Side-chain changes in a minibinder against a bacterial Tlde1 domain-containing protein

Target sequence: MAWTYHQSTGEMYHNGELVETGYSGRMTNKNNPDRQQVKGLGPIPRGKYRIDSFNSSKGPMTIVLKPDSSNEMFGRDAFRIHGERIHGPRGWASEGCIILGPNTRWSIIRSGDRDLEVVK

Starting binder: QNKSTEKFDDAVDDLLDEHEERMKKKYSLRIRQRIEDRYADKLEEVKAKVKKEKDPNSPAVIKRLIKELEDGFDEIVDEVLAEEKANQ

The two are predicted to dock like this:
């Protein structure tokens, strides 16, 4: 509810205000709401998530997402919000995770708002 | 002990970028998506193998597993194209 990510645009909103445009997924599946079922390539599936914990598994300020049990996850798991790769081409860091810059990730961590919804 | 796969992941990204650029020039979105459905399975298979490696970032491991991906992708393209021809 507090955070909303749009699959089709990569836009992340906080309390209705646009914070950053990122992306989720890769190849023909990047930012494609019709491809959320494609493991390793499609965007993060629509539904509700809890912002569960923070670590450095995919670089600094990696945010772990736990899907609500009502979500259709297509057998996909291990979703996070993390940053762009330091090396290699930009736009290729996602296998389905949400990619956002460090300022937005820090805002998520500081906010105390732990509800995320992913919509078309 | 954290087994990073960073160099392997970078090599996969390079491979996928090269394939996307090539496929985009040759095939419709529908055909590319059929190919990518099968790429997804192959990617997961090879990623499982890299996680079992003692040194997943060694050049030898990366070269071997990237070749496995390349060969698998080539086979997938051939399969999808043959299926498209059969459906004409």
């Amino acid at each position: 509810m507090a955070w909303t990510y749009h699959q089709s645009t990569g836009e992340m909103y906080h309390n209705g205000e646009l914070v950053e445009t990122g992306y989720s997924g890769r190849m023909t599946n990047k930012n494609n709401p019709d491809r959320q079922q494609v493991k390793g390539l499609g965007p993060i599936p629509r539904g509700k998530y809890r912002i569960d914990s923070f670590n450095s598994s995919k670089g600094p300020m990696t945010i772990v997402l736990k899907p609500d049990s009502s979500n259709e996850m297509f057998g996909r798991d291990a979703f996070r919000i993390h940053g762009e790769r330091i090396h290699g081409p930009r736009g290729w860091a996602s296998e389905g995770c949400i990619i956002l810059g460090p300022n937005t990730r820090w805002s998520i961590i500081r906010s105390g708002d732990r509800d995320l919804e992913v919509v078309k | 002990q954290n087994k990073s796969t960073e160099k392997f992941d970078d090599a996969v990204d390079d491979l996928l970028d090269e394939h996307e650029e090539r496929m985009k020039k040759k095939y419709s979105l529908r055909i590319r998506q059929r190919i990518e459905d099968r790429y997804a399975d192959k990617l997961e298979e090879v990623k499982a193998k890299v996680k079992k490696e003692k040194d997943p970032n060694s050049p030898a491991v990366i070269k071997r597993l990237i070749k496995e991906l390349e060969d698998g992708f080539d086979e997938i393209v051939d399969e999808v194209l043959a299926e498209e021809k059969a459906n004409q």

All structures and binding effects described here were computed rather than measured, and they may be mistaken.

1. The E20W variant was predicted to be a weaker binder than its parent, the starting design. In the binder's first helix, E20 had rested against the target's M27 and W92. Tryptophan might seem a natural partner for those nonpolar side chains, but the modelled complex no longer had a reliable arrangement. The large ring may have fitted poorly where the slender, flexible glutamate had lain.

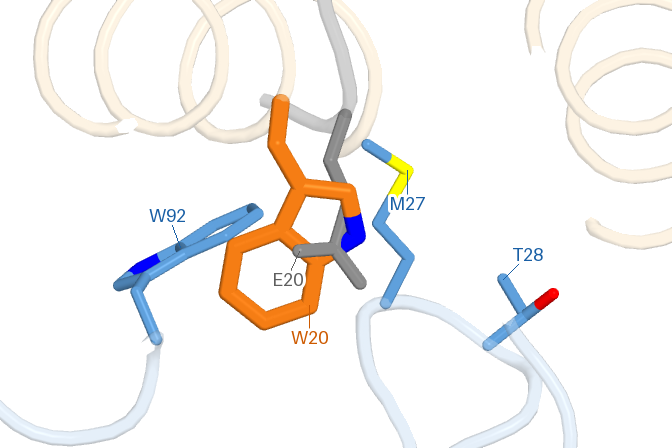
E20W beside the target's M27, T28 and W92, with the old side chain in gray, the new one in orange and target residues in blue. In every panel, a dashed line is a polar contact in that particular model; the text goes by what most predictions agree on, which may be fewer bonds.

2. The next change was D14W, and predicted binding worsened. D14, also in the first helix, had only grazed the target's P89. Aromatic rings often stack well on proline, but this variant could not be placed on the target with confidence. So slight an original contact did little to explain the loss.

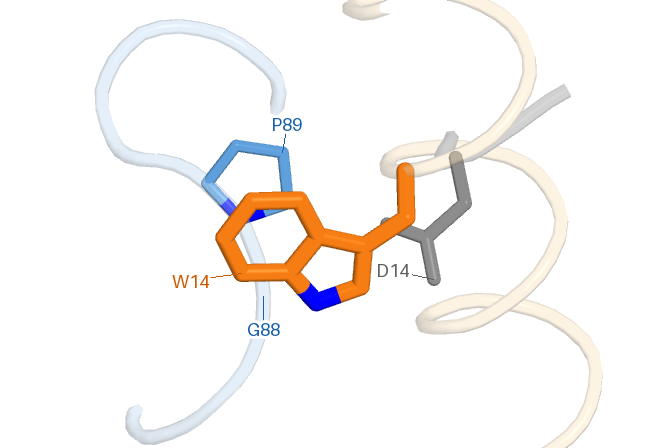
D14W near the target's G88 and P89.

3. Relative to the parent, Y39R was predicted to bind far worse. Y39, in the binder's second helix, had packed against the target's M27, and with arginine there the binding geometry became uncertain. A flexible cation was plausibly a poor substitute for an aromatic ring beside methionine, particularly on a target surface already rich in arginine and lysine.

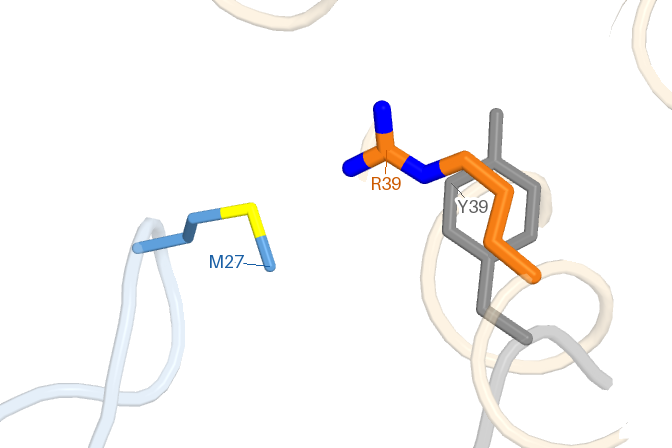
Y39R with the target's M27.

4. With D17A, the modelled complex was far tighter than with the parent. Both aspartate and alanine packed on the target's W92 from the first helix. Nearby, the binder's D13 gained packing on the target's P89 and gave it up on R85, while the binder's L43 eased away from the target's L41. A methyl group probably suited the tryptophan better than a carboxylate, which is costly to shield from water, and alanine also favors a helix. The D17A variant became the parent.

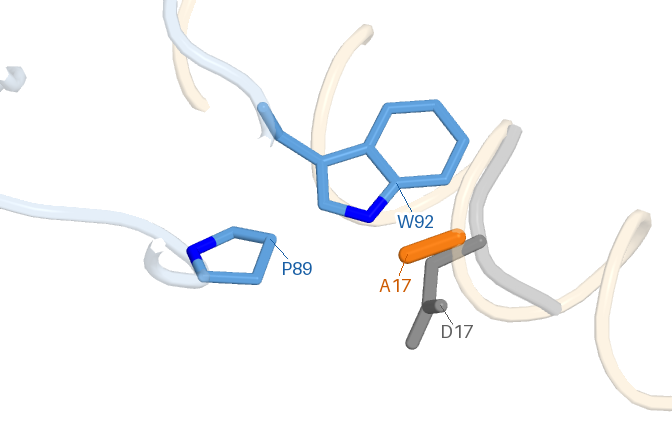
D17A alongside the target's P89 and W92.

5. The L43V variant was expected to bind the target far worse. L43, in the second helix, now only brushed the target's L41, and valine made no consistent contact. Elsewhere, the binder's L16 and Y39 lost their packing on the target's R26 and M27, respectively, and the binder's Q33 lost a backbone hydrogen bond with the target's R35. New contacts, including a salt bridge from the binder's D10 to the target's R85, did not compensate. Shorter and less suited to a helix, valine may have altered how the whole binder sat.

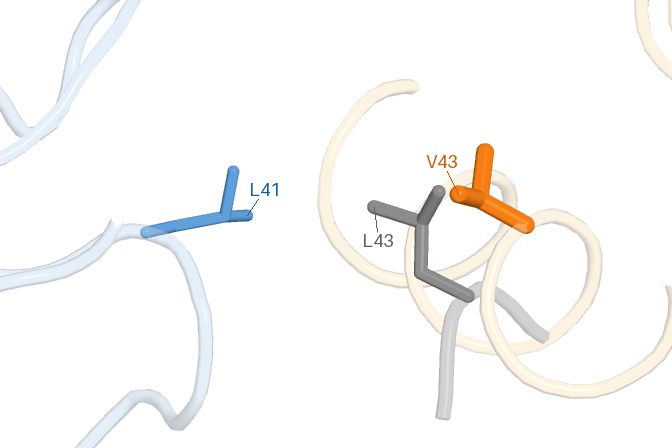
L43V and the target's L41.

6. As a variant of the parent, E36S was a far weaker binder in the predictions. From the second helix, E36 had packed on the target's M27 and T28 and hydrogen-bonded to T28, including its backbone, and to N29. With serine, no trustworthy pose emerged. Its hydroxyl presumably sat too close to the helix to replace a carboxylate reaching into this target loop.

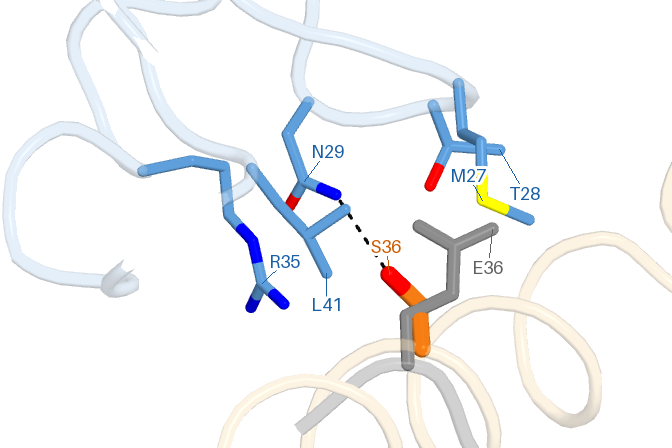
E36S among the target's M27, T28, N29, R35 and L41.

7. The E36T variant was also predicted to be a far weaker binder than the parent. Threonine offered a methyl group as well as a hydroxyl, yet the complex was again poorly defined. Both replacements were short and neutral, which suggested that the target's M27–N29 loop needed glutamate's reach, its charge or both.

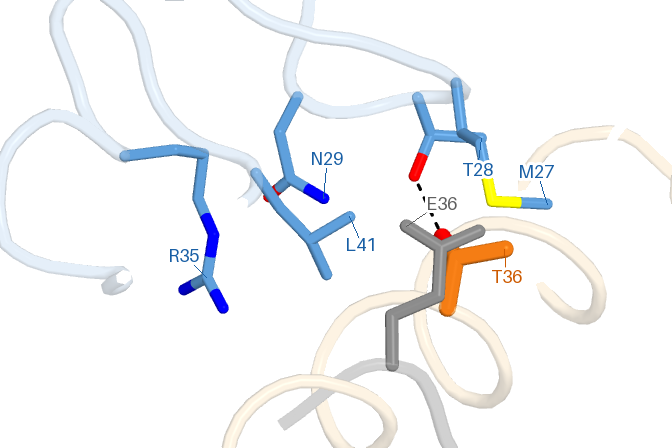
E36T with the target's M27, T28, N29, R35 and L41.

8. For A40V, computed binding worsened sharply. Valine packed on the target's L41 from the second helix, just as alanine had. However, the binder's L16 lost its packing on the target's R26 and the binder's Q33 lost its backbone hydrogen bond with the target's R35, while the binder's D10 gained a salt bridge to the target's R85. The added bulk may have nudged the binder out of position despite preserving the local contact.

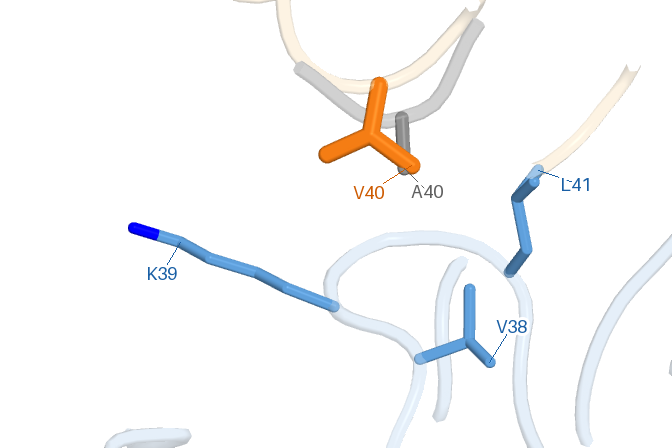
A40V facing the target's V38, K39 and L41.

9. Relative to the parent, Y39W was predicted to bind about the same. Tryptophan did not maintain tyrosine's contact with the target's M27, though the binder's A17 and Q33 picked up packing on the target's P89 and T28, respectively. That methionine contact therefore seemed dispensable. The earlier loss with arginine more likely reflected its charge or its lack of an aromatic ring. The parent kept tyrosine.

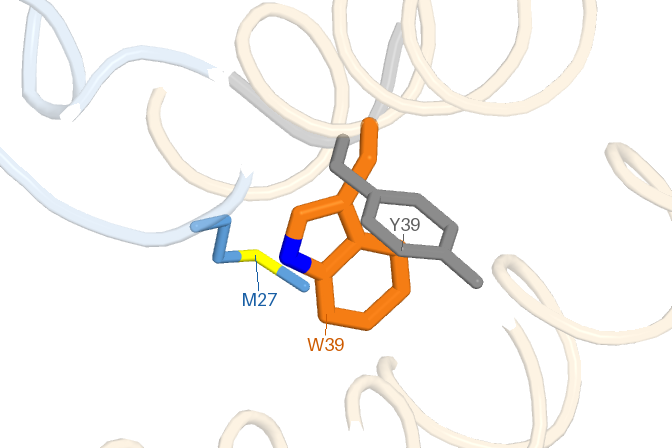
Y39W near the target's M27.

10. The complex bearing A40H was computed to be far looser than with the parent. Where alanine had fitted against the target's L41, histidine left the binder without a credible placement. A branched nonpolar residue and a polar ring had now both fared badly here, pointing to limited room as the likely common cause.

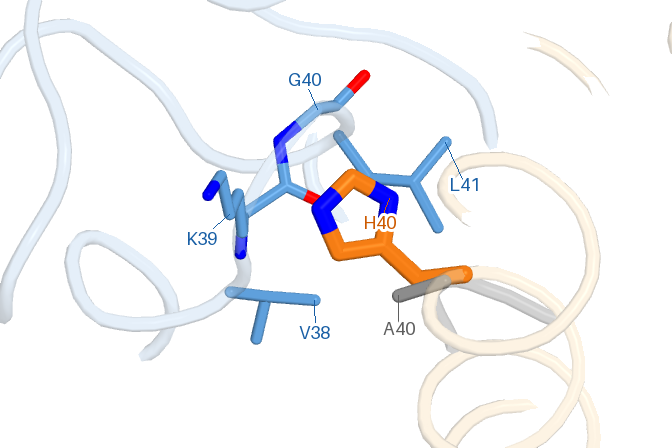
A40H, laid onto the earlier design's pose, with the target's V38, K39, G40 and L41.

11. The D10E variant was predicted to bind the target better. Glutamate kept the negative charge at this first-helix position and packed on the target's H87, as aspartate had, while the binder's D13 regained packing on the target's R85. The contacts changed too little to settle the cause, but glutamate's longer reach and greater preference for helices could both have helped. The change was carried forward, making D10E/D17A the parent.

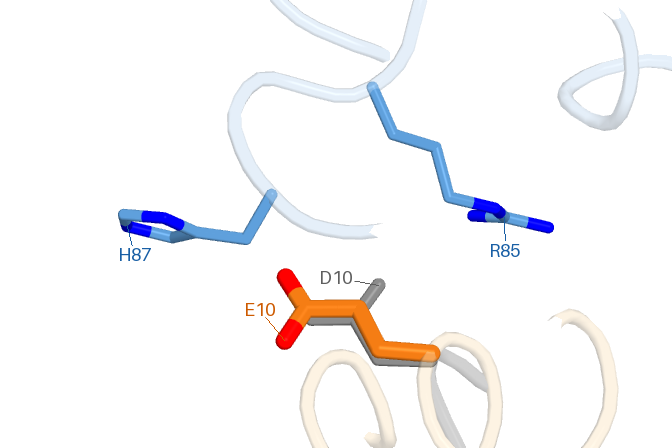
D10E beside the target's R85 and H87.

12. As a variant of the parent, D37N was about equally effective in predicted binding. In the second helix, D37 had formed a salt bridge with the target's R35, and asparagine formed a hydrogen bond with the same arginine. A neutral polar partner of similar size was apparently enough. The change was not kept.

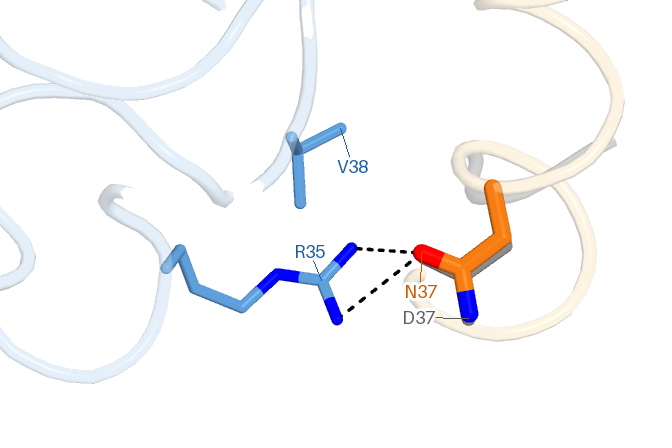
D37N with the target's R35 and V38.

13. The E20L variant was a far weaker binder than the parent, according to the predictions. Leucine looked chemically suited to the target's M27 and W92, on which glutamate had packed, but it gave no dependable model of the complex. Since tryptophan had also done worse, this position probably called for more than nonpolar surface. Glutamate's unbranched stem or its charge may have mattered, although the contacts did not show which.

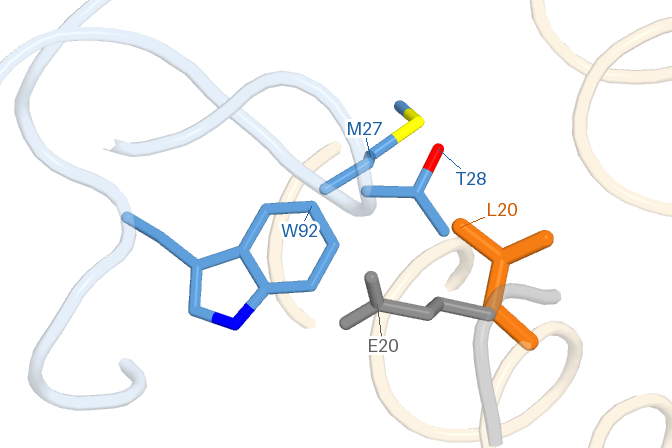
E20L near the target's M27, T28 and W92.

14. With D13S, predicted binding improved. From the first helix, D13 had formed salt bridges with the target's R26 and R85 and packed on R85, P89 and W92. Serine retained only a hydrogen bond to R26. The binder's neighboring D14 took up a salt bridge with the target's R85, and the binder's A40 lost its packing on the target's L41. A small neutral residue may have been easier to bury here, with D14 supplying the charge partner instead. The parent became D10E/D13S/D17A.

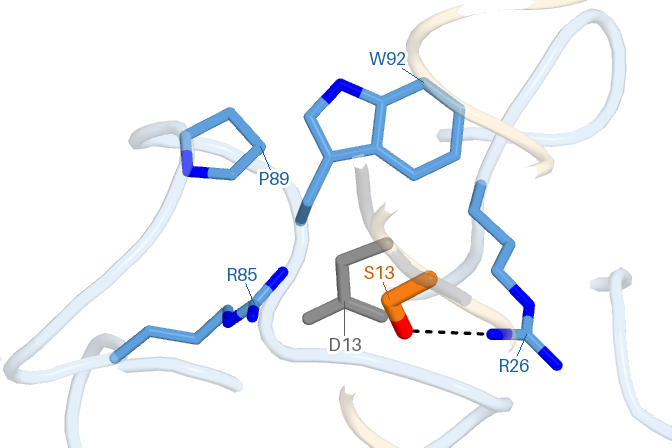
D13S among the target's R26, R85, P89 and W92.

15. Relative to the parent, E44W was expected to bind much the same. Glutamate and tryptophan both packed on the target's K39 from the second helix, and the binder's K47 lost its salt bridge to the target's E95. Either the ring made up for that loss or neither contact contributed much. The parent retained E44.

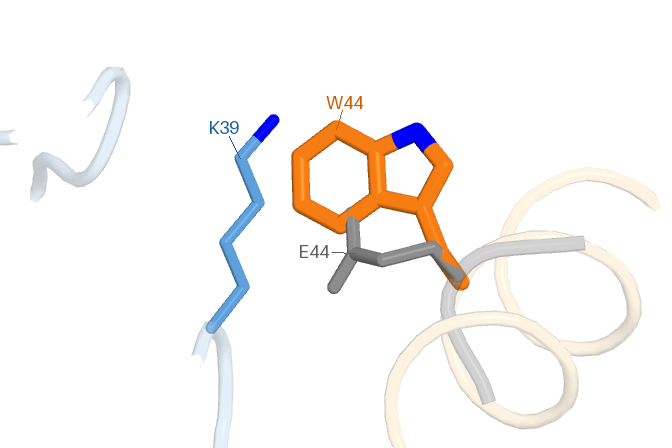
E44W against the target's K39.

16. The modelled complex bearing E10R was looser than that of the parent. By this stage E10 made only a glancing contact with the target's R85, and arginine put a positive charge close to that positive side chain. Repulsion was the likely cause, showing how charge can matter even where there is little direct contact.

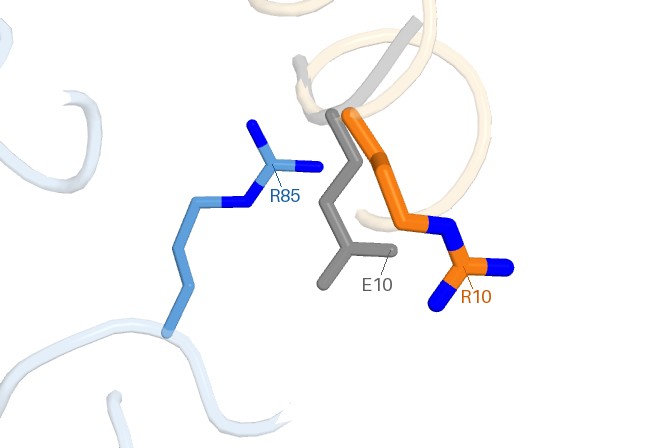
E10R with the target's R85.

17. The D9S variant was predicted to bind the target about as well as the parent. D9, in the first helix, had held a negative charge near the target's E95, and serine replaced that pairing with a hydrogen bond. The more agreeable chemistry brought no clear gain, perhaps because water already screened the two carboxylates. D9 stayed.

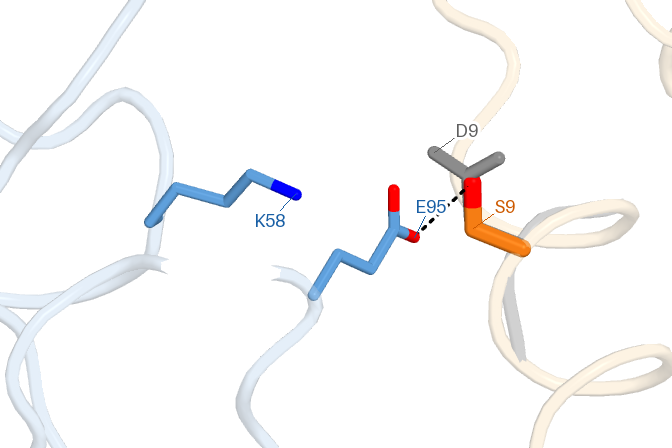
D9S near the target's K58 and E95.

18. As a variant of the parent, L16Y was computed to be a far weaker binder of the target. L16, in the first helix, had packed on the target's R26, M27 and W92. Tyrosine kept those contacts and also reached L41, so no lost partner explained the result. Its longer, rigid ring may have crowded a space that leucine already filled, or buried its hydroxyl without a partner.

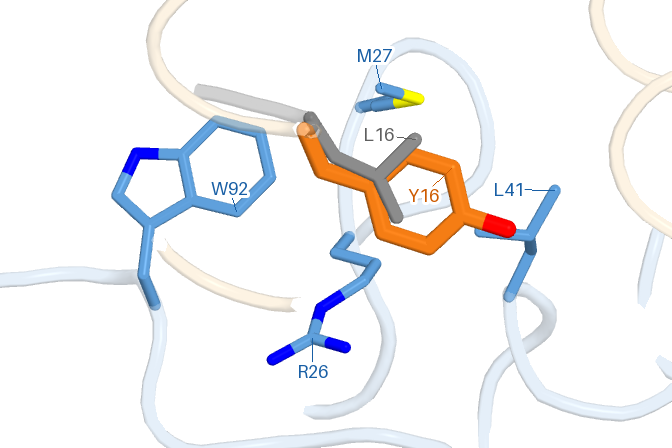
L16Y among the target's R26, M27, L41 and W92.

The best design overall was D10E/D13S/D17A, with a confidently modelled interface and far better predicted binding than the starting binder.

Final binder: QNKSTEKFDEAVSDLLAEHEERMKKKYSLRIRQRIEDRYADKLEEVKAKVKKEKDPNSPAVIKRLIKELEDGFDEIVDEVLAEEKANQ

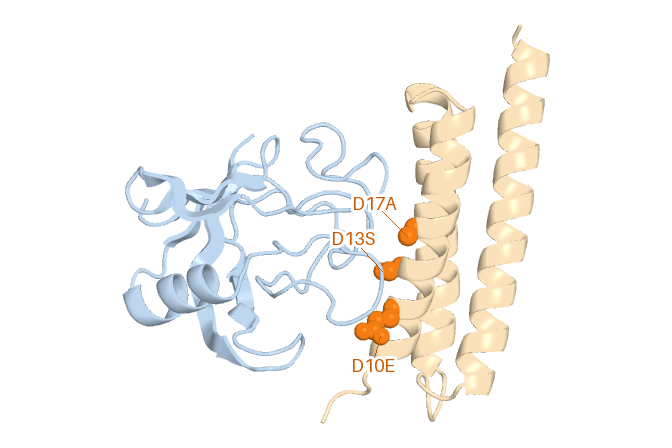
The whole final complex, with the target in pale blue, the binder in pale orange and the side chains that differ from the start as orange spheres.

The predictions favored two helices fitted closely against the target's loops, with small side chains at several points of contact. On the binder's first helix, they favored leucine at 16 against the target's R26, M27 and W92, alanine at 17 against W92, and glutamate at 20 beside M27 and W92. Near the target's R26 and R85, the preferred binder arrangement was a small hydrogen-bonding serine at 13, with acidic residues at 10 and 14.

On the binder's second helix, the predictions favored glutamate at 36 for the target's M27–N29 loop, an aromatic ring at 39, and alanine at 40 and leucine at 43 near the target's L41. Aspartate or asparagine at binder position 37 served the target's R35 about equally, and binder positions 9 and 44 each tolerated the replacement tried.

The predictions disfavored extra bulk at binder positions 14, 16 and 40, shorter side chains at 36 and 43, hydrophobic replacements at 20, and arginine at 10 or 39. Contacts alone were a poor guide: the changes predicted to help all replaced aspartates on the first helix, and D13S did so while giving up its own salt bridges.